# Designing a minibinder against a VapC family toxin

Target sequence: MKFVVVDASVAVKWLLPQQPEEADVDKALQLLQAVSRQDVRLLQPPHFLAELMGVVVRLAPDHAARLFTAVQHLEISVVDSAAVYQTAMRLSRELKHHLFDTLYHAAALETSDVVLITADAAYYRKAVDIGKIVLLQDYLAT

Starting binder sequence: MFILFIIAIFRVFFDDSDDEDEEIEEELEEAFEDALEAMKKYKEAKDNGEDAEEAREEADKKLRKLFKLMIDWRRRR

In silico complex, binder last:
């Protein structure tokens, strides 16, 4: 069993695939199918749901309550160790990037054999040399 | 669980969809029902300790078709 971390940029494509501005929905759906087969499991920092639903409230306020219930049906493991927060704070300072994004990367960095899958190209460009980060568009389903 | 996630996502999709194109919506509803049936069969086989690989492949196929139809519908708008 393998874990992956996703950020809100990926998960929003699962909840709102009909939004015309959402790119790489086919890759996001390939990842979701791997989750459905239990080939991968989701590992997330504790703020993931709050951030994701913040996006949903902005983009689809009339559906937010239903989509919140939907996300609760996904099997999610939460990681909130001191090491994750310490690494996230270090990354935030070093990359000059806000903490809510670096928490996802820190969760992957502090867990063996885990990567962050992100659709946030700006963060990816800052963080690629640190490793354990993959762009959604480059994800290959197994 | 995952079945309930799919139900909720597609209820939102159908609530948002215009019914201008009844043929596409009928095709989506048929694909949605097919995917639900395949996922239920996979869950039952897995829960009963049976060889679930064929049911898993069928559920994956039906989900791919469902998601492809949704993406195609989106692009026509």
């Amino acid at each position: 069993m393998k874990f992956v971390v996703v950020d809100a940029s990926v998960a929003v494509k699962w909840l709102l695939p009909q939004q015309p501005e959402e790119a790489d929905v086919d890759k996001a759906l390939q990842l979701l199918q791997a989750v459905s087969r239990q080939d991968v499991r989701l590992l997330q920092p504790p703020h993931f749901l709050a951030e994701l639903m913040g996006v949903v409230v902005r983009l689809a306020p009339d559906h937010a309550a239903r989509l919140f219930t939907a996300v609760q049906h996904l099997e999610i493991s939460v990681v909130d160790s001191a090491a994750v927060y310490q690494t996230a704070m270090r990354l935030s300072r070093e990359l000059k990037h806000h903490l809510f994004d670096t928490l996802y990367h820190a969760a992957a960095l502090e867990t063996s054999d885990v990567v962050l899958i992100t659709a946030d190209a700006a963060y990816y460009r800052k963080a690629v040399d640190i490793g354990k980060i993959v762009l959604l568009q480059d994800y290959l389903a197994t | 669980m995952f079945i309930l996630f799919i139900i909720a996502i597609f209820r939102v999709f159908f609530d948002d969809s215009d019914d201008e194109d009844e043929e596409i919506e009928e095709e989506l509803e048929e694909a949605f029902e097919d995917a639900l049936e395949a996922m239920k069969k996979y869950k039952e086989a897995k829960d009963n300790g049976e060889d679930a690989e064929e049911a898993r492949e069928e559920a994956d196929k039906k989900l791919r078709k469902l998601f492809k139809l949704m993406i195609d519908w989106r692009r026509r708008r």

The target is a VapC family toxin from a type II toxin-antitoxin system of Methylococcaceae, and the binder is a helical protein of 77 residues. At the start, binder helix 1 lies against target L15, Q18, L32, S36 and the stretch from H63 to L74. Binder helix 3 meets the target helix running through L29 to R37 and the loop from P17 to E22.

All structures and binding effects described here are computed estimates that only experiments could confirm. Each step makes one or more replacements in the reference, meaning the best binder so far.

1. What do A8S and R64H do together? A8, in helix 1, rests on target A70, while R64, in helix 3, grazes target Q33. The pair underperforms in silico and is dropped. S8 still meets target A70 and H64 reaches target L29, but binder F5 loses target V71 and binder F13 trades target Q18 for P17. Disturbed packing may be the cost, though neither replacement is tested alone.

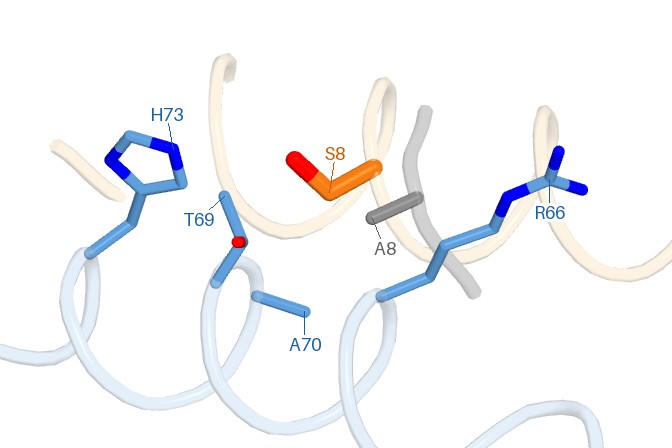
A8S near target R66, T69, A70 and H73, with the old side chain gray, the new one orange and target residues blue. Each close-up shows one of several predicted models, with close polar atoms joined by dashes; the discussion ignores those that don't recur across predictions.

2. How does the binder fare with D16M and K68N? D16, in helix 1, hydrogen bonds to target Q18 and H63, whereas K68, in helix 3, has no lasting partner. The pair is predicted to stabilize the complex and gives the new reference. M16 lies against target L16, Q18, A60 and H63, and N68 stays unengaged. A flexible, nonpolar methionine plausibly fills this patch better than a short acid, but its share is not isolated.

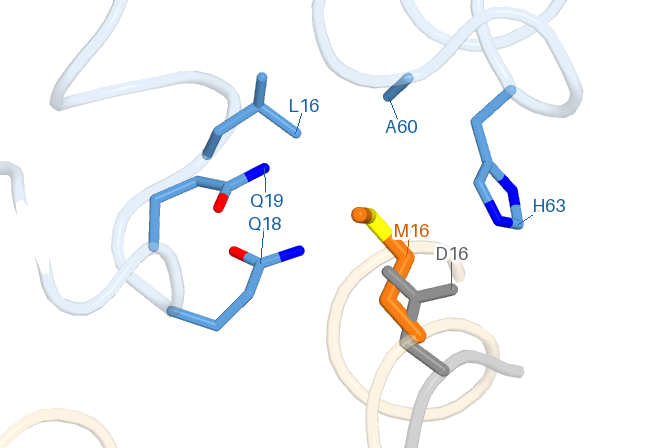
D16M among target L16, Q18, Q19, A60 and H63.

3. What follows from F5L, M16E and L63Q? F5, in helix 1, sits among target L15, L32, A70, V71 and L74. M16 occupies the patch just described, and L63, in helix 3, touches target Q33. The variant underperforms severely in silico and is discarded. It cannot be placed reliably on the target, so its contacts are unknown. Shrinking one hydrophobic side chain and making two others polar probably removes too much nonpolar surface.

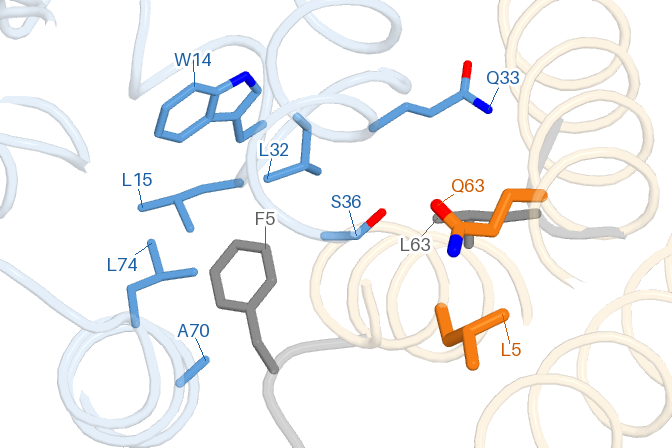
F5L and L63Q laid onto the earlier pose, near target W14, L15, L32, Q33, A70 and L74.

4. Does R74K make a difference? R74, late in helix 3, hydrogen bonds to the backbone of target P17, Q19, P20 and E22 and leans on target Q18 and V25. Lysine outperforms arginine in silico and joins the reference. It keeps the bonds to target P17, Q19 and E22 and gives up the rest. A compact charged tip might suit the loop, but the contacts alone do not explain the gain.

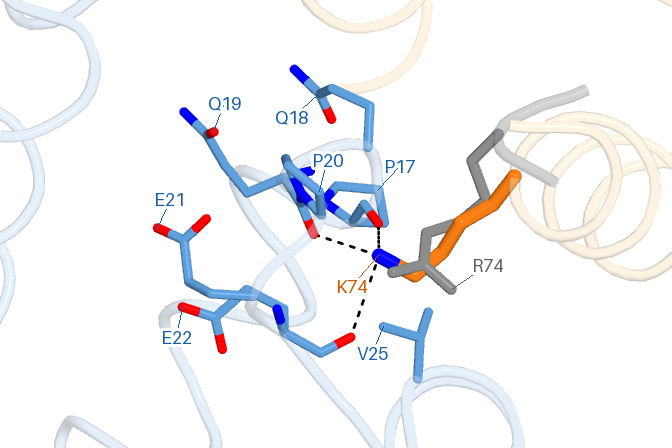
R74K beside target P17 through E22 and V25.

5. What about D15E, K74D and R75Q? D15, in helix 1, forms a salt bridge with target R66, K74 bonds to the target loop, and its neighbor R75 has no regular partner. Predicted stability is about the same, so the reference stands. E15 keeps the bridge, while D74 loses the backbone bonds and rests against target Q18. Those bonds therefore seem dispensable, unless the other replacements compensate.

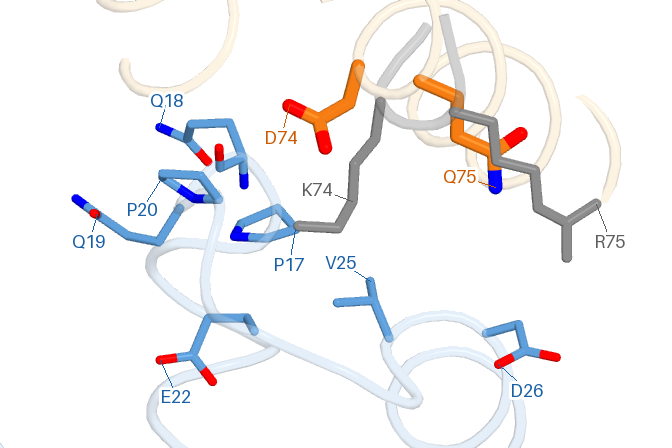
K74D and R75Q near target P17, Q18, Q19, E22, V25 and D26.

6. How do M1S, A8E and D60L compare? The terminal M1 brushes target H73 and A8 touches target A70. D60, in helix 3, hydrogen bonds to target Q33 and forms a salt bridge with target R37. The variant ties in silico and is not kept. S1 remains peripheral, E8 gains a salt bridge to target R66, and L60 merely skims target S36. The new bridge may offset the lost polar contacts.

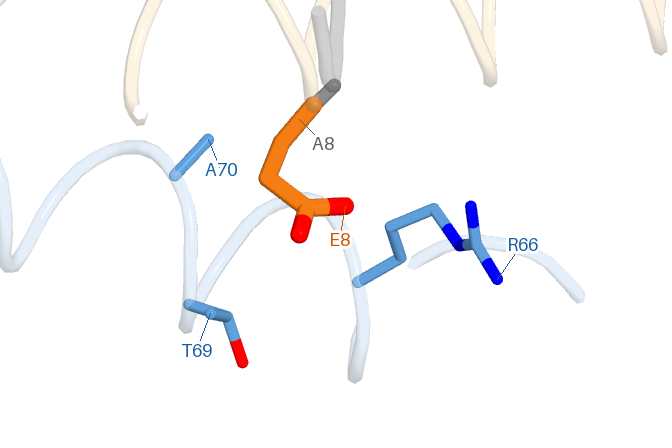
A8E beside target R66, T69 and A70.

7. What is the effect of L4E, K65D and F67L? L4, in helix 1, touches target H73. In helix 3, K65 is unengaged and F67 covers target L29, L32 and Q33. This set is predicted to destabilize the complex and is dropped. E4 adds a hydrogen bond to target H73, but L67 retains only target Q33, and binder D60 and K74 lose hydrogen bonds. Helix 3 may sit less snugly, though no single replacement can be blamed.

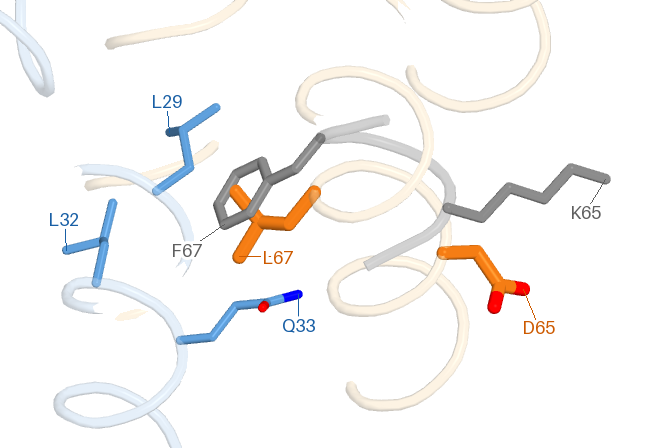
F67L and K65D with target L29, L32 and Q33.

8. What happens with F13V alone? F13, in helix 1, lies against Q18 in the target loop. The replacement is predicted to destabilize the complex greatly, so phenylalanine stays. V13 hardly reaches target Q18, and binder F5 loses target V71. Valine is probably too short to cover the loop, and its branching near the backbone also suits a helix less well.

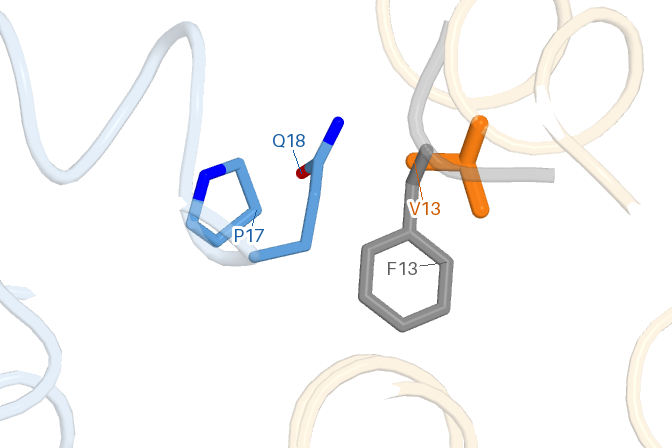
F13V next to target P17 and Q18.

9. Where do M1S, R64D and K74D lead? M1 grazes target H73, R64 rests on target Q33, and K74 bonds to the target loop backbone. The trio outperforms the reference in silico and takes its place. S1 makes only faint contact, while D64 hydrogen bonds to target Q33 and forms a salt bridge with target R37. D74 meets target V25 and D26, bonding to the latter's backbone despite their like charges. Pairing an acid with target R37 is an appealing explanation, since the other two replacements appear in earlier ties, but it is not tested separately.

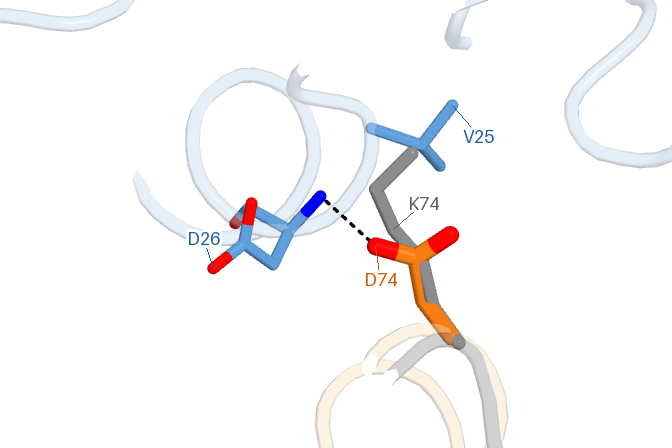
K74D by target V25 and D26, with the old binder laid onto the new pose.

10. What comes of F2I, L4E and D15E, all in helix 1? F2 touches target L32, V35, S36 and L74, L4 meets target H73, and D15 pairs with target R66. Together they are predicted to stabilize the complex, and all three enter the reference. I2 keeps target V35 and S36 and bonds through its backbone to target E75, while E4 and E15 retain their partners. Binder I6, I9 and F10 gain target S36, W14 and L29 respectively, suggesting that the whole helix seats better.

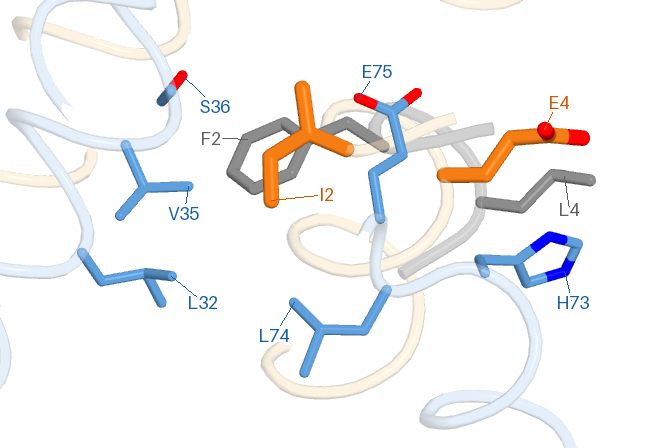
F2I and L4E among target L32, V35, S36, H73, L74 and E75.

11. Do A8E, D60L and L63V shift the balance? A8 touches target A70, D60 now lacks a regular partner, and L63 only brushes target S36. The result is level in silico, leaving the reference unchanged. E8 meets target A70 without the salt bridge of step 6, and L60 and V63 just skim target S36. These positions seem to contribute little in this arrangement.

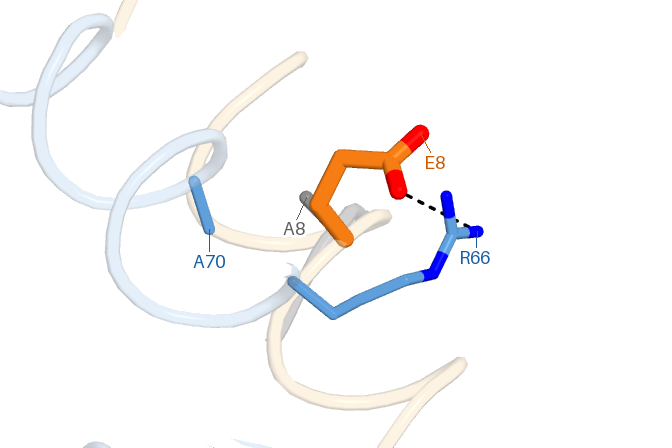
A8E with target R66 and A70.

12. How does the complex respond to I6V, F67L and R77Q? I6 touches target S36, F67 spans target L29, L32, Q33 and S36, and the terminal R77 bonds to the backbone of target P17. Predicted stability hardly moves, and none is adopted. L67 again keeps only target Q33 and Q77 lets go, but V6 reaches target L32 and binder S1 gains a backbone bond with target H73. Such gains may make up for the missing ring.

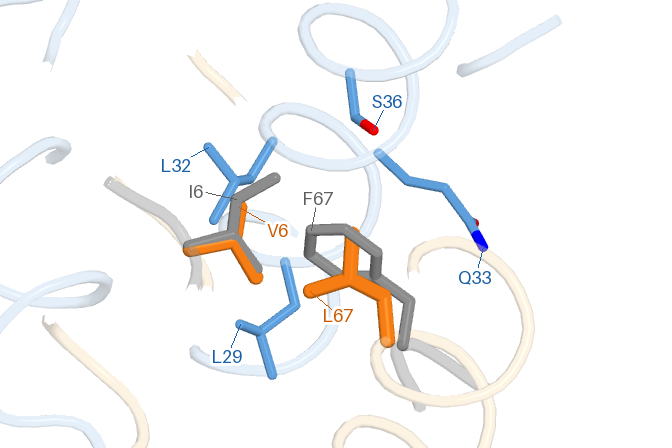
F67L and I6V near target L29, L32, Q33 and S36.

13. What do S1G and D64E bring? S1 lightly touches target H73 and E75, and D64 engages target Q33 and R37. In silico the pair underperforms, so the reference holds. Both new residues keep those partners, yet binder I2, I6 and F13 lose interactions with target E75, S36 and Q18 respectively. Glycine may loosen the start of helix 1, or the longer acid may nudge the binder aside.

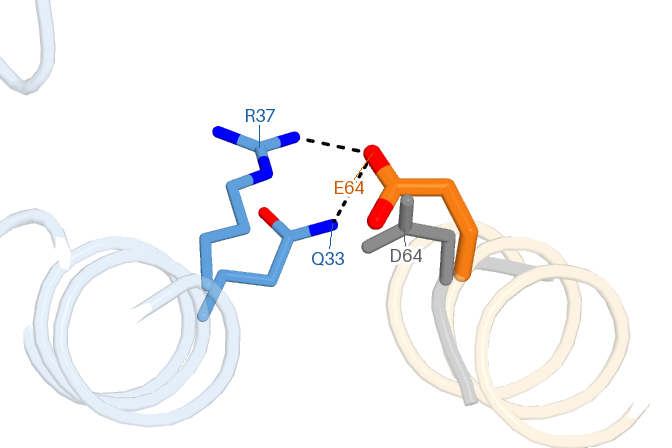
D64E facing target Q33 and R37.

14. What if A8E accompanies F13V? A8 rests on target A70, while F13 now covers target P17 and Q18 and bonds through its backbone to the latter. The combination is predicted to destabilize the complex and is set aside. E8 keeps target A70, and V13 keeps target P17 and the backbone bond but no longer lies against target Q18. Binder W73 also loses target P17. Given step 8, poorer coverage of the loop is the likelier cause.

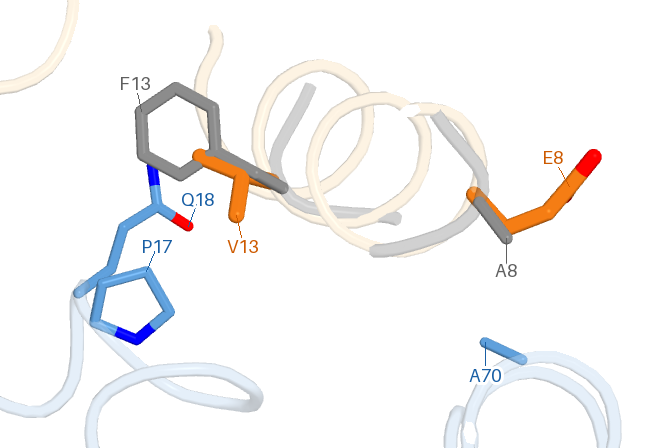
F13V and A8E with target P17, Q18 and A70.

15. How do I9V and L63V perform? I9, in helix 1, touches target W14, and L63 grazes target S36. The variant matches the reference in silico and is not carried forward. V9 meets target L15 instead, and V63 stays marginal. A few contacts disappear elsewhere, but a smaller nonpolar residue seems adequate at both positions.

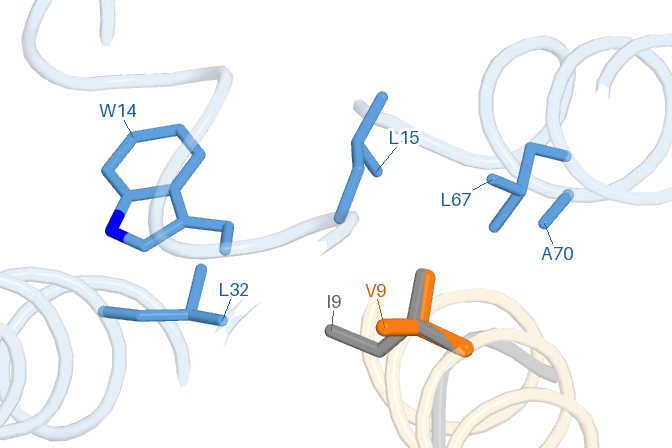
I9V among target W14, L15, L32, L67 and A70.

16. What results from S1N, F5Q and I9V? S1 brushes target H73 and E75, I9 meets target W14, and F5 nestles among target W14, L15, L32, A70, V71, H73 and L74. The set underperforms by a wide margin in silico and is rejected. No dependable bound arrangement emerges. Since I9V is tolerated in step 15, suspicion falls mainly on putting a polar amide into the largely hydrophobic pocket around binder position 5.

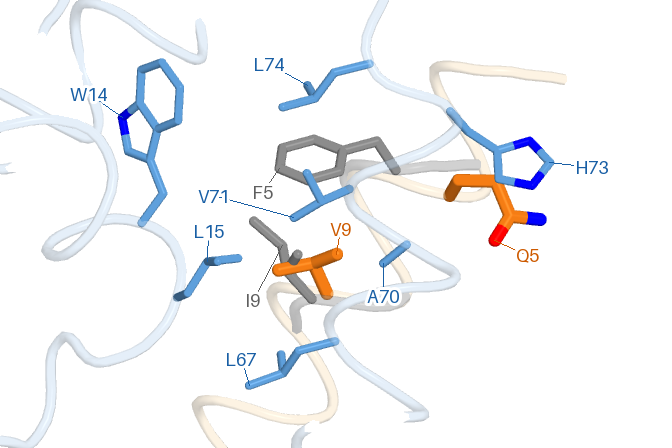
F5Q and I9V near target W14, L15, A70, V71, H73 and L74.

17. What changes with N68G and I71L in helix 3? N68 now hydrogen bonds to target Q33, and I71 lies on target L29 and Q30. Destabilization is predicted, and the reference stays. G68 loses the bond, L71 touches target V25, D26 and L29, and binder R56 comes close to the similarly charged target R37. Glycine's flexibility and leucine's different shape could each unsettle the helix.

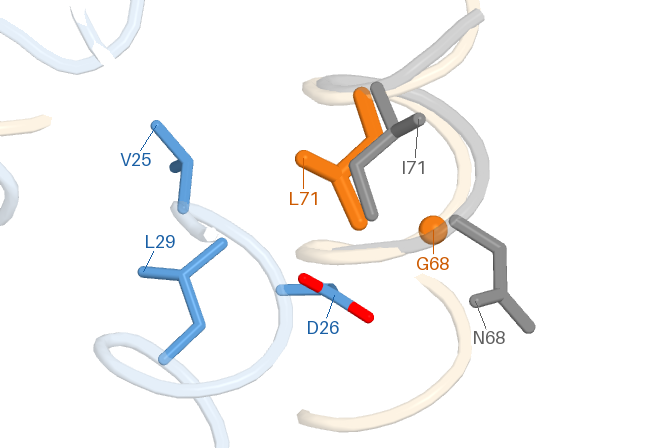
I71L and N68G by target V25, D26 and L29, with the old binder laid onto the new pose.

18. How do E4D, F5Y and F67P play out? E4 touches target H73, F5 fills its pocket, and F67 covers target L29, L32, Q33 and S36. The trio is predicted to destabilize the complex sharply and is discarded. Its placement is too uncertain to assign contacts. Proline probably disrupts helix 3, and tyrosine may bury a hydroxyl without a partner, but these effects cannot be separated.

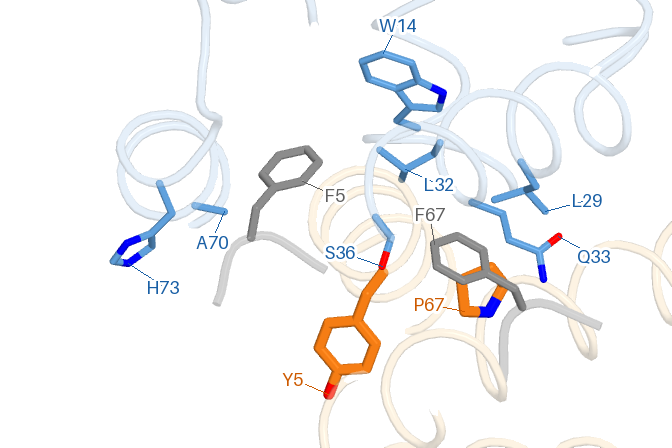
F5Y and F67P laid onto the earlier pose, near target W14, L29, L32, Q33, A70 and H73.

The best design overall comes from step 10 and far outperforms the start in silico. It carries M1S, F2I, L4E, D15E, D16M, R64D, K68N and R74D, the last by way of lysine.

Final binder sequence: SIIEFIIAIFRVFFEMSDDEDEEIEEELEEAFEDALEAMKKYKEAKDNGEDAEEAREEADKKLDKLFNLMIDWDRRR

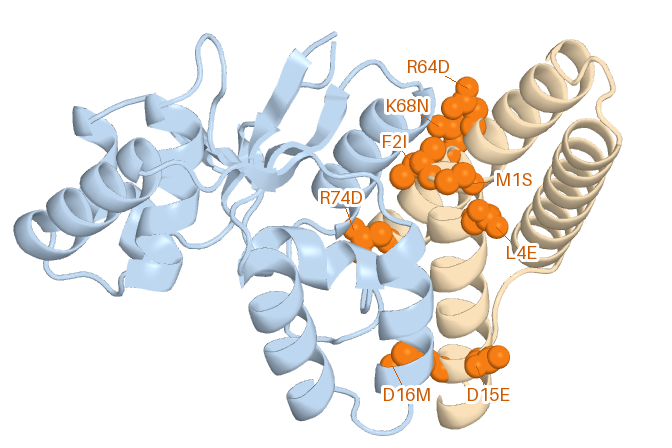
The final complex, with the target pale blue, the binder pale orange and side chains that differ from the start as orange spheres.

Against this target, the predictions favor a hydrophobic face on binder helix 1. F5 fills the pocket lined by target W14, L15, L32, A70, V71 and L74, and F13 covers target P17 and Q18. V12 and M16 extend the nonpolar face toward target H63. At its margins, I2 meets target V35 and S36, and an acid at position 15 pairs with target R66.

On binder helix 3, the favored design places nonpolar F67 and I71 over target L29, a short acid at position 64 beside target Q33 and R37, and N68 within hydrogen bonding reach of target Q33. Position 74 accepts lysine or aspartate, and positions 9, 60 and 63 allow some variation.

The predictions argue most directly against shrinking binder F13 to valine. Every variant that replaces F5 also fares very badly, although always alongside other replacements. With the same caution, they disfavor proline or glycine in the contacting stretch of helix 3.